The target is an RNA polymerase sigma factor from Bacillaceae.

Target sequence: MDNQSLDTIYRSYMIDIYRYLLSLCGDSYLAEDIVQETFLRAFLYIEDINNINNIKPWLFSVAYHTFVDVKRKAKFNVIKEDYFFGNIMQMDSPEKKVILKKQVQEIRQIINKMKEKQKHAILLVDFHQLSYQEAATVMSVNVPHLKVLLFRARKAVVKRQYERSKFDE

Starting binder: MRFSDDKDGVTWFDQDPDLAEDVLKLIVEKAKDFTGDDILEYLEENEDELPEDAKKRYRAAKDSGGDEEDLLEILLELDDDDDDD

Predicted starting complex, target first:
Amino acid sequence: MDNQSLDTIYRSYMIDIYRYLLSLCGDSYLAEDIVQETFLRAFLYIEDINNINNIKPWLFSVAYHTFVDVKRKAKFNVIKEDYFFGNIMQMDSPEKKVILKKQVQEIRQIINKMKEKQKHAILLVDFHQLSYQEAATVMSVNVPHLKVLLFRARKAVVKRQYERSKFDE
Amino acid sequence: MRFSDDKDGVTWFDQDPDLAEDVLKLIVEKAKDFTGDDILEYLEENEDELPEDAKKRYRAAKDSGGDEEDLLEILLELDDDDDDD
């Protein structure tokens, strides 16, 4: 296995995979652990990097399945497990400028209130630029189902923008 | 330690707020790319998984000509109980 090629894959995709997993987990420490496990699994599964035509969606699939495995293990280990979607660690430092643009804050709130499959679909397609087929494969749904999830997620964004503008006369 | 953030599930937007604005514009534009054919394909492909009330309404809507407004209404009512695991 060529360490140079795998290092190139890691450097090219680690940030995108981290952002995706952070959006699913909401816990930066957990997301970092799952990133490490994702790339370990990728190294073990990949026998010839040159034979992978679509490395990005493949990595997202490995990341998602790794996340699902971790989520399932936490369920068995008892616990109240708000960590995956309920109690999310704040930004790293309070000194980071917390005055975000109004639109960015609105997007965060809308995405955080979405049901899980809707959030997952809009993250894969609109934020991480996977095709409909690639995202459907990652989520293990058919493409018509993915389109419905996207419609619902996008409608929630549009509805919120319209409602806020209506009240701001 | 982890209670301070009520529901902030997506924190990487803070690292790139201009990207978040661009994605919002894209989302608004793409929200128009959904048609009655997409609804029909979904209902046909996933009929066995629909609640019984939705199955009956889907079949009745097809018998009445499959009007897009009727199909959309069925789809929007499913949104109320579209929880995953």

Every structure and every shift in binding described here is a computer model's prediction, not a measurement.

## Step 1: Leu24 and Leu75

We begin with p.Leu24Ile + p.Leu75Arg. In the binder's first helix, Leu24 rests against the target's Ile107 and Gln161. In its fourth, Leu75 covers the target's Val148 and Phe151, with a backbone hydrogen bond to Arg152.

Predicted affinity is far lower, and no reliable pose emerges. A positive charge probably suits that hydrophobic patch poorly, though Ile24 may share the blame. The starting design remains the current lead.

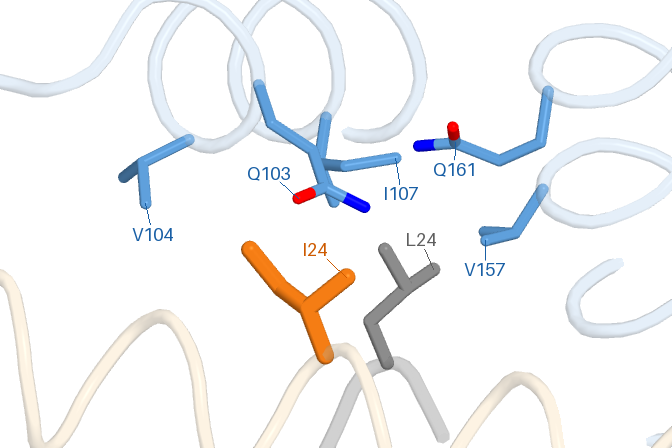
The change p.Leu24Ile near the target's Ile107 and Gln161, with the old side chain gray, the new one orange and target residues blue. Dashes in these pictures mark polar contacts in a single prediction; the text counts only contacts that most of the models share.

## Step 2: Asp5, Leu26 and Asp85

Next comes p.Asp5Glu + p.Leu26Asn + p.Asp85Asn. Both aspartates lie in loops without lasting target contacts, while Leu26, in helix 1, grazes the target's Asp126 and Gln129.

Predicted binding is essentially unchanged. The pose moves, but none of the new residues engages the target, which may explain the indifference. We keep the current lead.

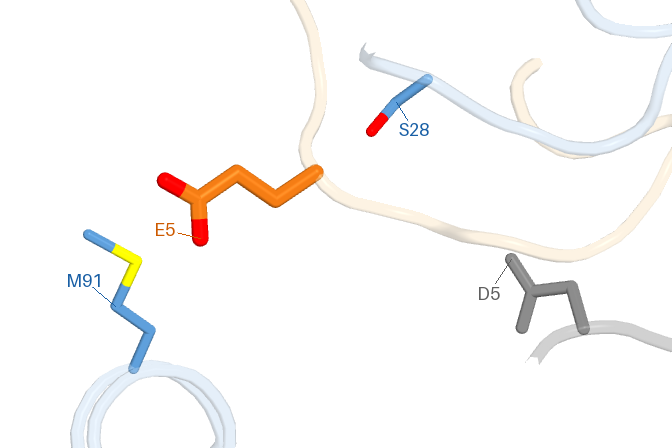
The change p.Asp5Glu near the target's Ser28 and Met91, with the old binder overlaid on the new pose.

## Step 3: Phe34, Tyr42 and Asp85

Now take p.Phe34Asn + p.Tyr42Phe + p.Asp85Asn. Loop residue Phe34 lies against the target's Lys147, Val148 and Phe151, and Tyr42, in helix 2, against its Pro144, His145 and Val148. Asp85 has no steady partner.

The result is a large predicted loss, with no dependable pose. Asn85 was tolerated before, so suspicion falls on the other two, especially the small, polar asparagine replacing a hydrophobic ring.

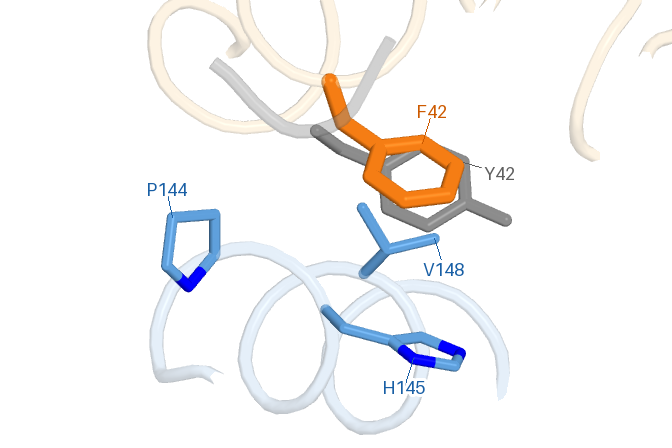
The change p.Tyr42Phe beside the target's Pro144, His145 and Val148.

## Step 4: Phe13 and Leu72

In p.Phe13Leu + p.Leu72Ile, we replace a loop ring touching the target's Val104, Arg108, Ile111 and Phe127, and a helix 4 leucine touching its Phe151.

This is a poorer predicted binder. Ile72 still meets Phe151, but Leu13 only skims its neighbors. As the pose shifts, the binder's Arg2 reaches the target's Tyr29, while its Asp14 loses a salt bridge to Arg108. That loosening may account for the loss.

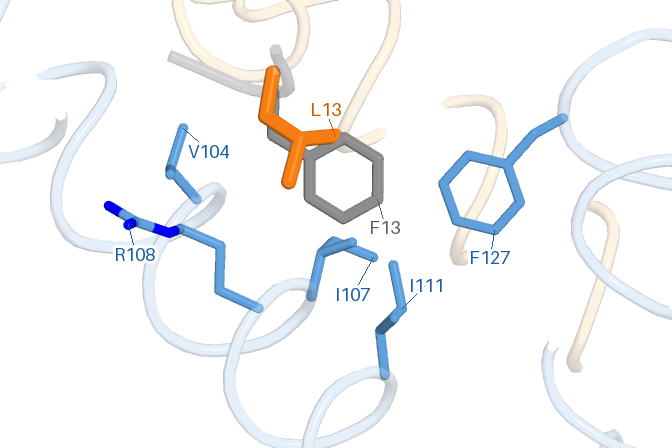
The change p.Phe13Leu among the target's Val104, Ile107, Arg108, Ile111 and Phe127.

## Step 5: Phe13 and Asp14

Here we have p.Phe13Leu + p.Asp14Glu, pairing the same ring replacement with a change to the loop aspartate that bridges to the target's Arg108.

The predicted effect is about neutral. Leu13 packs only against the target's Phe127, while Glu14 keeps the salt bridge and adds contact with Leu100 and Val104. Its longer reach may offset the smaller neighbor. Neither change is carried forward.

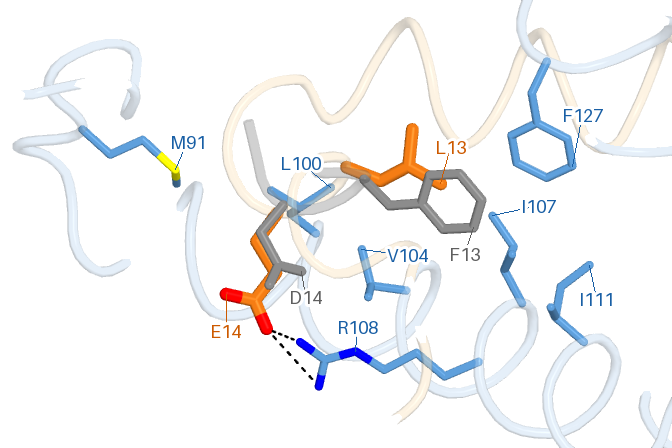
The changes p.Phe13Leu + p.Asp14Glu near the target's Leu100, Val104, Arg108 and Phe127.

## Step 6: Leu76, Asp79 and Asp85

Consider p.Leu76Ile + p.Asp79His + p.Asp85Gln. Leu76, in helix 4, brushes the target's Phe151 and Lys155. In the tail, Asp79 forms a salt bridge with the target's Arg152, and Asp85 holds nothing steadily.

Predicted binding is sharply reduced, and the binder cannot be placed with confidence. Removing acids near a basic surface could be responsible, as could isoleucine's branching, which helices tend to disfavor.

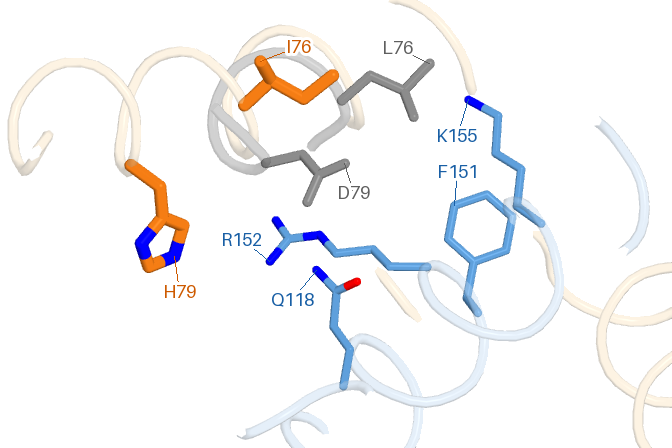
The changes p.Leu76Ile + p.Asp79His near the target's Phe151, Arg152 and Lys155, with the variant overlaid on the earlier pose.

## Step 7: Leu19 and Phe34

We turn to p.Leu19Phe + p.Phe34Ile. Leu19, in helix 1, has no regular partner, and Phe34 covers the target's Lys147, Val148 and Phe151.

Predicted affinity is higher, and this becomes the current lead. Phe19 reaches the target's Phe127, and Ile34 preserves the old ring's contacts. In the shifted pose, the binder's Asp33 hydrogen-bonds to the target's Tyr132, although Asp79 loses its salt bridge. Added aromatic packing plausibly helps, but we cannot divide the credit.

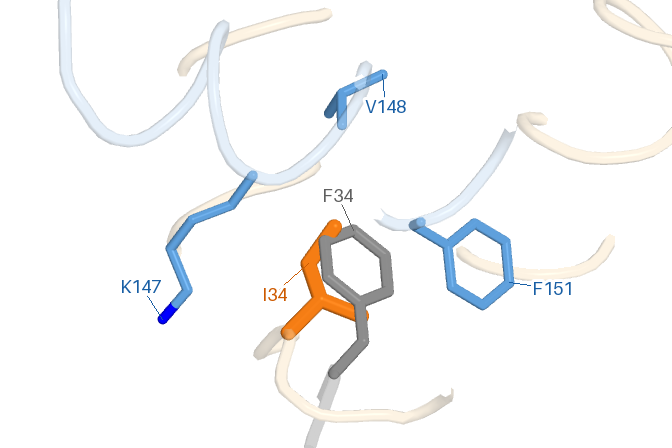
The change p.Phe34Ile against the target's Lys147, Val148 and Phe151.

## Step 8: Phe13 and Leu76

On that background comes p.Phe13Met + p.Leu76Tyr. Phe13 now leans on the target's Phe127, and Leu76 on its Phe151 and Lys155.

There is no clear predicted gain or loss. Met13 merely grazes the target's Arg19, Tyr76 retains the leucine's partners, and the binder's Asp18 picks up a salt bridge to Lys101. These differences may cancel, and the current lead stands.

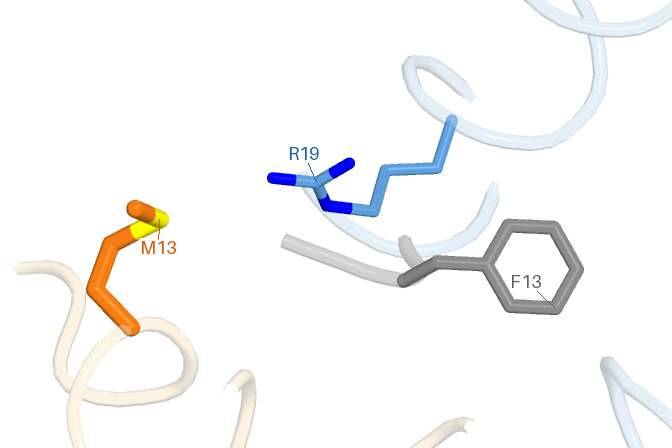
The change p.Phe13Met near the target's Arg19, with the old binder overlaid on the new pose.

## Step 9: Leu72 and Leu75

Both parts of p.Leu72Ile + p.Leu75Phe sit in helix 4. Each leucine touches the target's Phe151, and Leu75 also meets its Val148.

Predicted affinity stays about level, so neither is kept. Ile72 slips out of contact, but Phe75 covers the same patch as before. Set beside the arginine in step 1, this suggests that hydrophobic character matters more than exact shape at position 75.

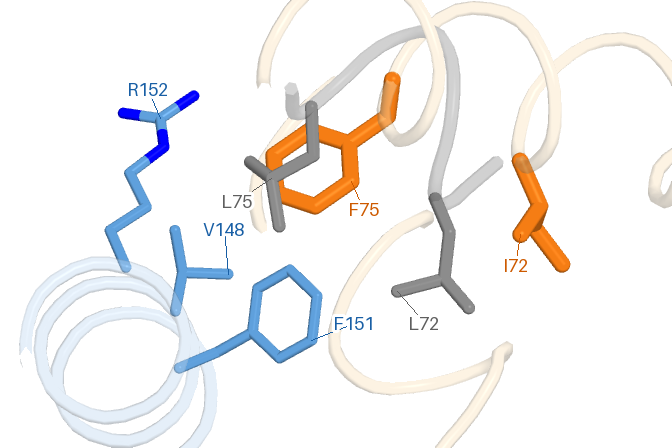
The changes p.Leu72Ile + p.Leu75Phe near the target's Val148, Phe151 and Arg152.

## Step 10: Val23 and Asp79

Next is p.Val23Ala + p.Asp79Glu. Val23, in helix 1, sits against the target's Phe127, while Asp79 now lacks a steady contact.

The predicted effect is strongly negative, leaving no trustworthy pose. Glutamate preserves the charge, so the likelier cause is alanine being too short to pack against the target's ring.

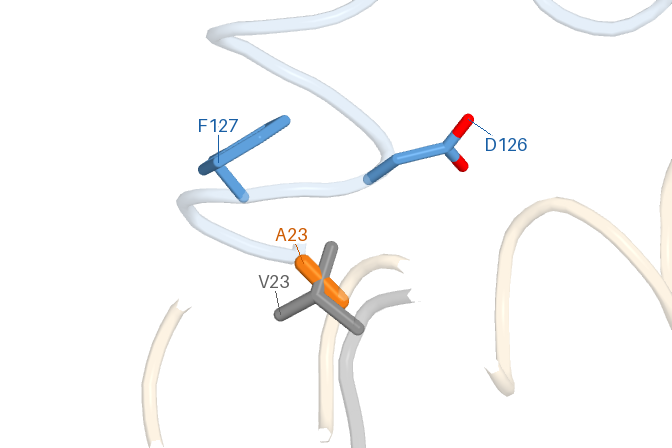
The change p.Val23Ala beside the target's Asp126 and Phe127.

## Step 11: Asp6, Glu21 and Asp79

With p.Asp6Glu + p.Glu21Thr + p.Asp79Leu, we alter two unengaged loop aspartates and a helix 1 glutamate that lightly touches the target's Gln103.

This is a much poorer predicted binder. Glu6 stays free, Thr21 hydrogen-bonds to Gln103, and Leu79 settles on the target's His145 and Val148. However, the binder's Leu75 and Leu76 both leave the target's Phe151. The new contacts seem to come at the expense of more valuable packing.

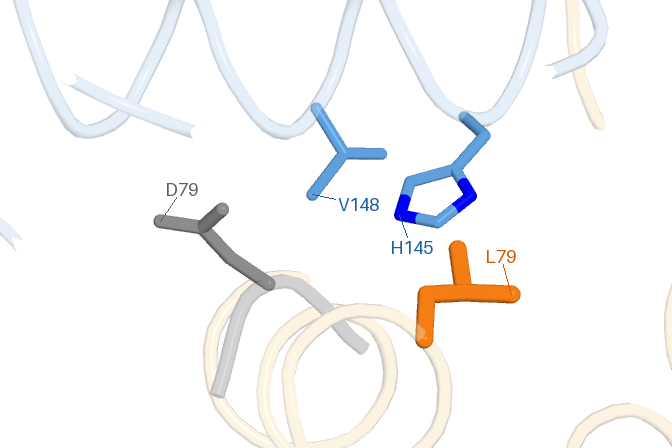
The change p.Asp79Leu near the target's His145 and Val148, with the old binder overlaid on the new pose.

## Step 12: Lys7, Thr11 and Glu21

Now look at p.Lys7Arg + p.Thr11Ser + p.Glu21Lys. In the opening loop, Lys7 has no stable partner and Thr11 skims the target's Arg108. Glu21 skims its Gln103.

Predicted binding hardly moves. Arg7 and Ser11 make no lasting contact, and Lys21 only brushes the target's Leu100 and Gln103. These positions appear peripheral, even to a charge reversal. The current lead stays.

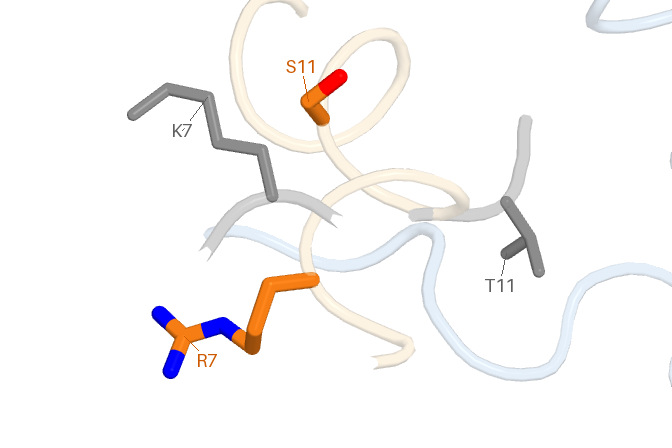
The changes p.Lys7Arg + p.Thr11Ser, with the old binder overlaid on the new pose and no target residue near enough to draw.

## Step 13: Phe13 and Asp38

The pair p.Phe13Ile + p.Asp38Asn replaces the ring on the target's Phe127 and the helix 2 acid that bridges to its Lys147.

We see a large predicted loss and no convincing pose. Asparagine cannot form that salt bridge, and position 13 has accepted leucine and methionine in some combinations. The missing charge is therefore a reasonable suspect, though isoleucine may also fit badly.

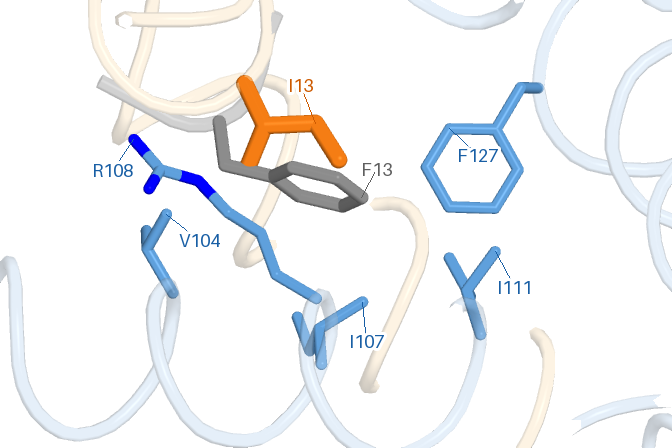
The change p.Phe13Ile among the target's Val104, Ile107, Arg108, Ile111 and Phe127.

## Step 14: Leu26, Asp38 and Asp79

We come to p.Leu26Arg + p.Asp38Glu + p.Asp79Glu. Leu26 grazes the target's Asp126, Asp38 pairs with its Lys147, and Asp79 is unengaged.

Predicted binding is improved, and all three enter the current lead. Arg26 hydrogen-bonds to the backbone of Asp126 and lies against the target's Gln129. Glu38 keeps the bridge to Lys147, which the binder's Asp33 now joins, and Glu79 brushes the target's Arg152. The richer polar network probably helps, though no change is tested alone. Tolerance of Glu79 here also points toward Ala23 as the problem in step 10.

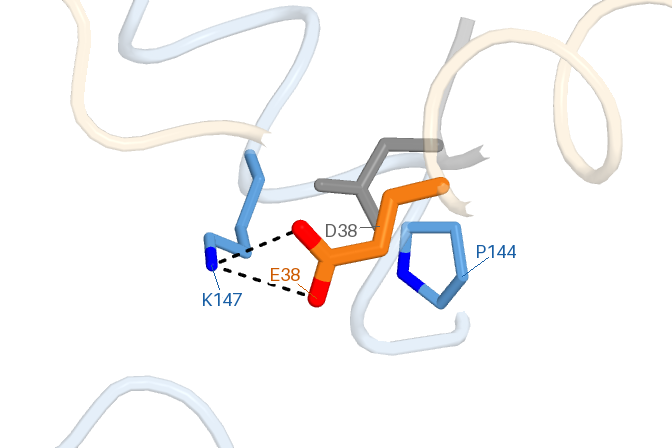
The change p.Asp38Glu beside the target's Pro144 and Lys147.

## Step 15: Val10, Glu38 and Leu78

Then comes p.Val10Pro + p.Glu38Arg + p.Leu78Gln. Loop residue Val10 skims the target's Arg19, Glu38 bridges to its Lys147, and the backbone of Leu78, in the tail, hydrogen-bonds to its Arg152.

Predicted affinity is much lower, with no credible pose. Arg38 would face a like charge on Lys147, which fits step 13, but a stiffening proline or the lost leucine could also contribute.

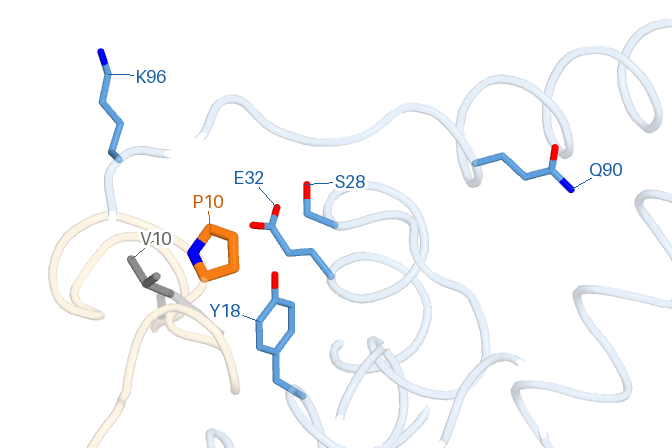
The change p.Val10Pro near the target's Tyr18, Ser28, Glu32, Gln90 and Lys96.

## Step 16: Ala20 and Lys30

In helix 1, we try p.Ala20Thr + p.Lys30Gly. Ala20 lightly touches the target's Val104, while Lys30 rests on its Arg154 and hydrogen-bonds to it through the backbone.

Predicted binding is about the same, and the current lead holds. Thr20 remains marginal, and the binder's Glu38 gains contact with the target's Pro144. Gly30 loses the packing but keeps the hydrogen bond, suggesting that the backbone matters most here.

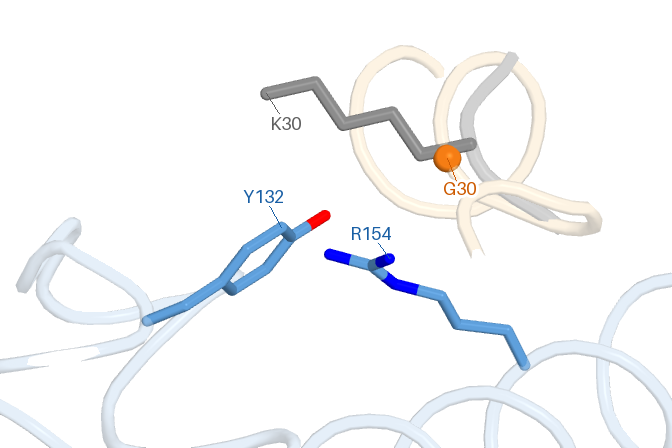
The change p.Lys30Gly near the target's Tyr132 and Arg154.

## The resulting design

The best design comes from step 14 and carries p.Leu19Phe + p.Leu26Arg + p.Phe34Ile + p.Asp38Glu + p.Asp79Glu. It is a far better predicted binder than the start, with a confidently modelled interface.

Final binder: MRFSDDKDGVTWFDQDPDFAEDVLKRIVEKAKDITGDEILEYLEENEDELPEDAKKRYRAAKDSGGDEEDLLEILLELEDDDDDD

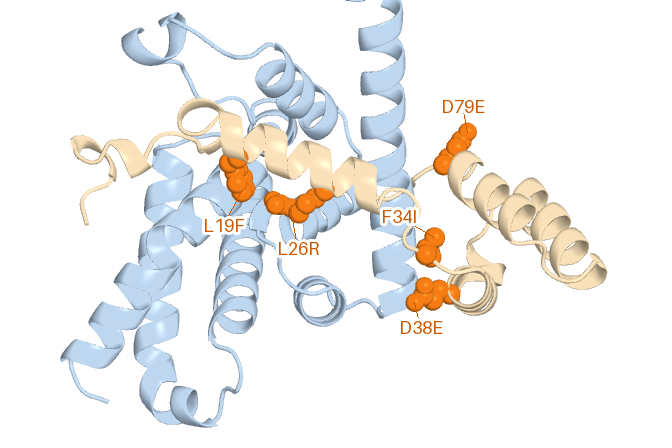
The whole final complex, with the target pale blue, the binder pale orange and side chains that differ from the start as orange spheres.

So what does this target want? The predictions favor hydrophobic cover on two patches. Around the target's Phe127, the binder offers Trp12, Phe13, Phe19 and Val23, with Leu24 and Ile27 extending the surface to the target's Ile107, Ile122 and Val157. Around the target's Val148 and Phe151, it offers Ile34, Tyr42, Leu72, Leu75 and Leu76. Either an aliphatic or an aromatic side chain can serve at 34, 75 and 76.

Along the edges, the predictions favor binder acids facing the target's basic residues: position 14 toward Arg108, 33 and 38 toward Lys147, and the tail toward Arg152. Arginine at 26 adds a hydrogen bond to the target's backbone.

Since changes always come in groups, the cautions are inferences: avoid shrinking Val23, putting polar or charged side chains at 34 or 75, removing the negative charge at 38 or 79, and buying new contacts at the cost of packing on the target's Phe151.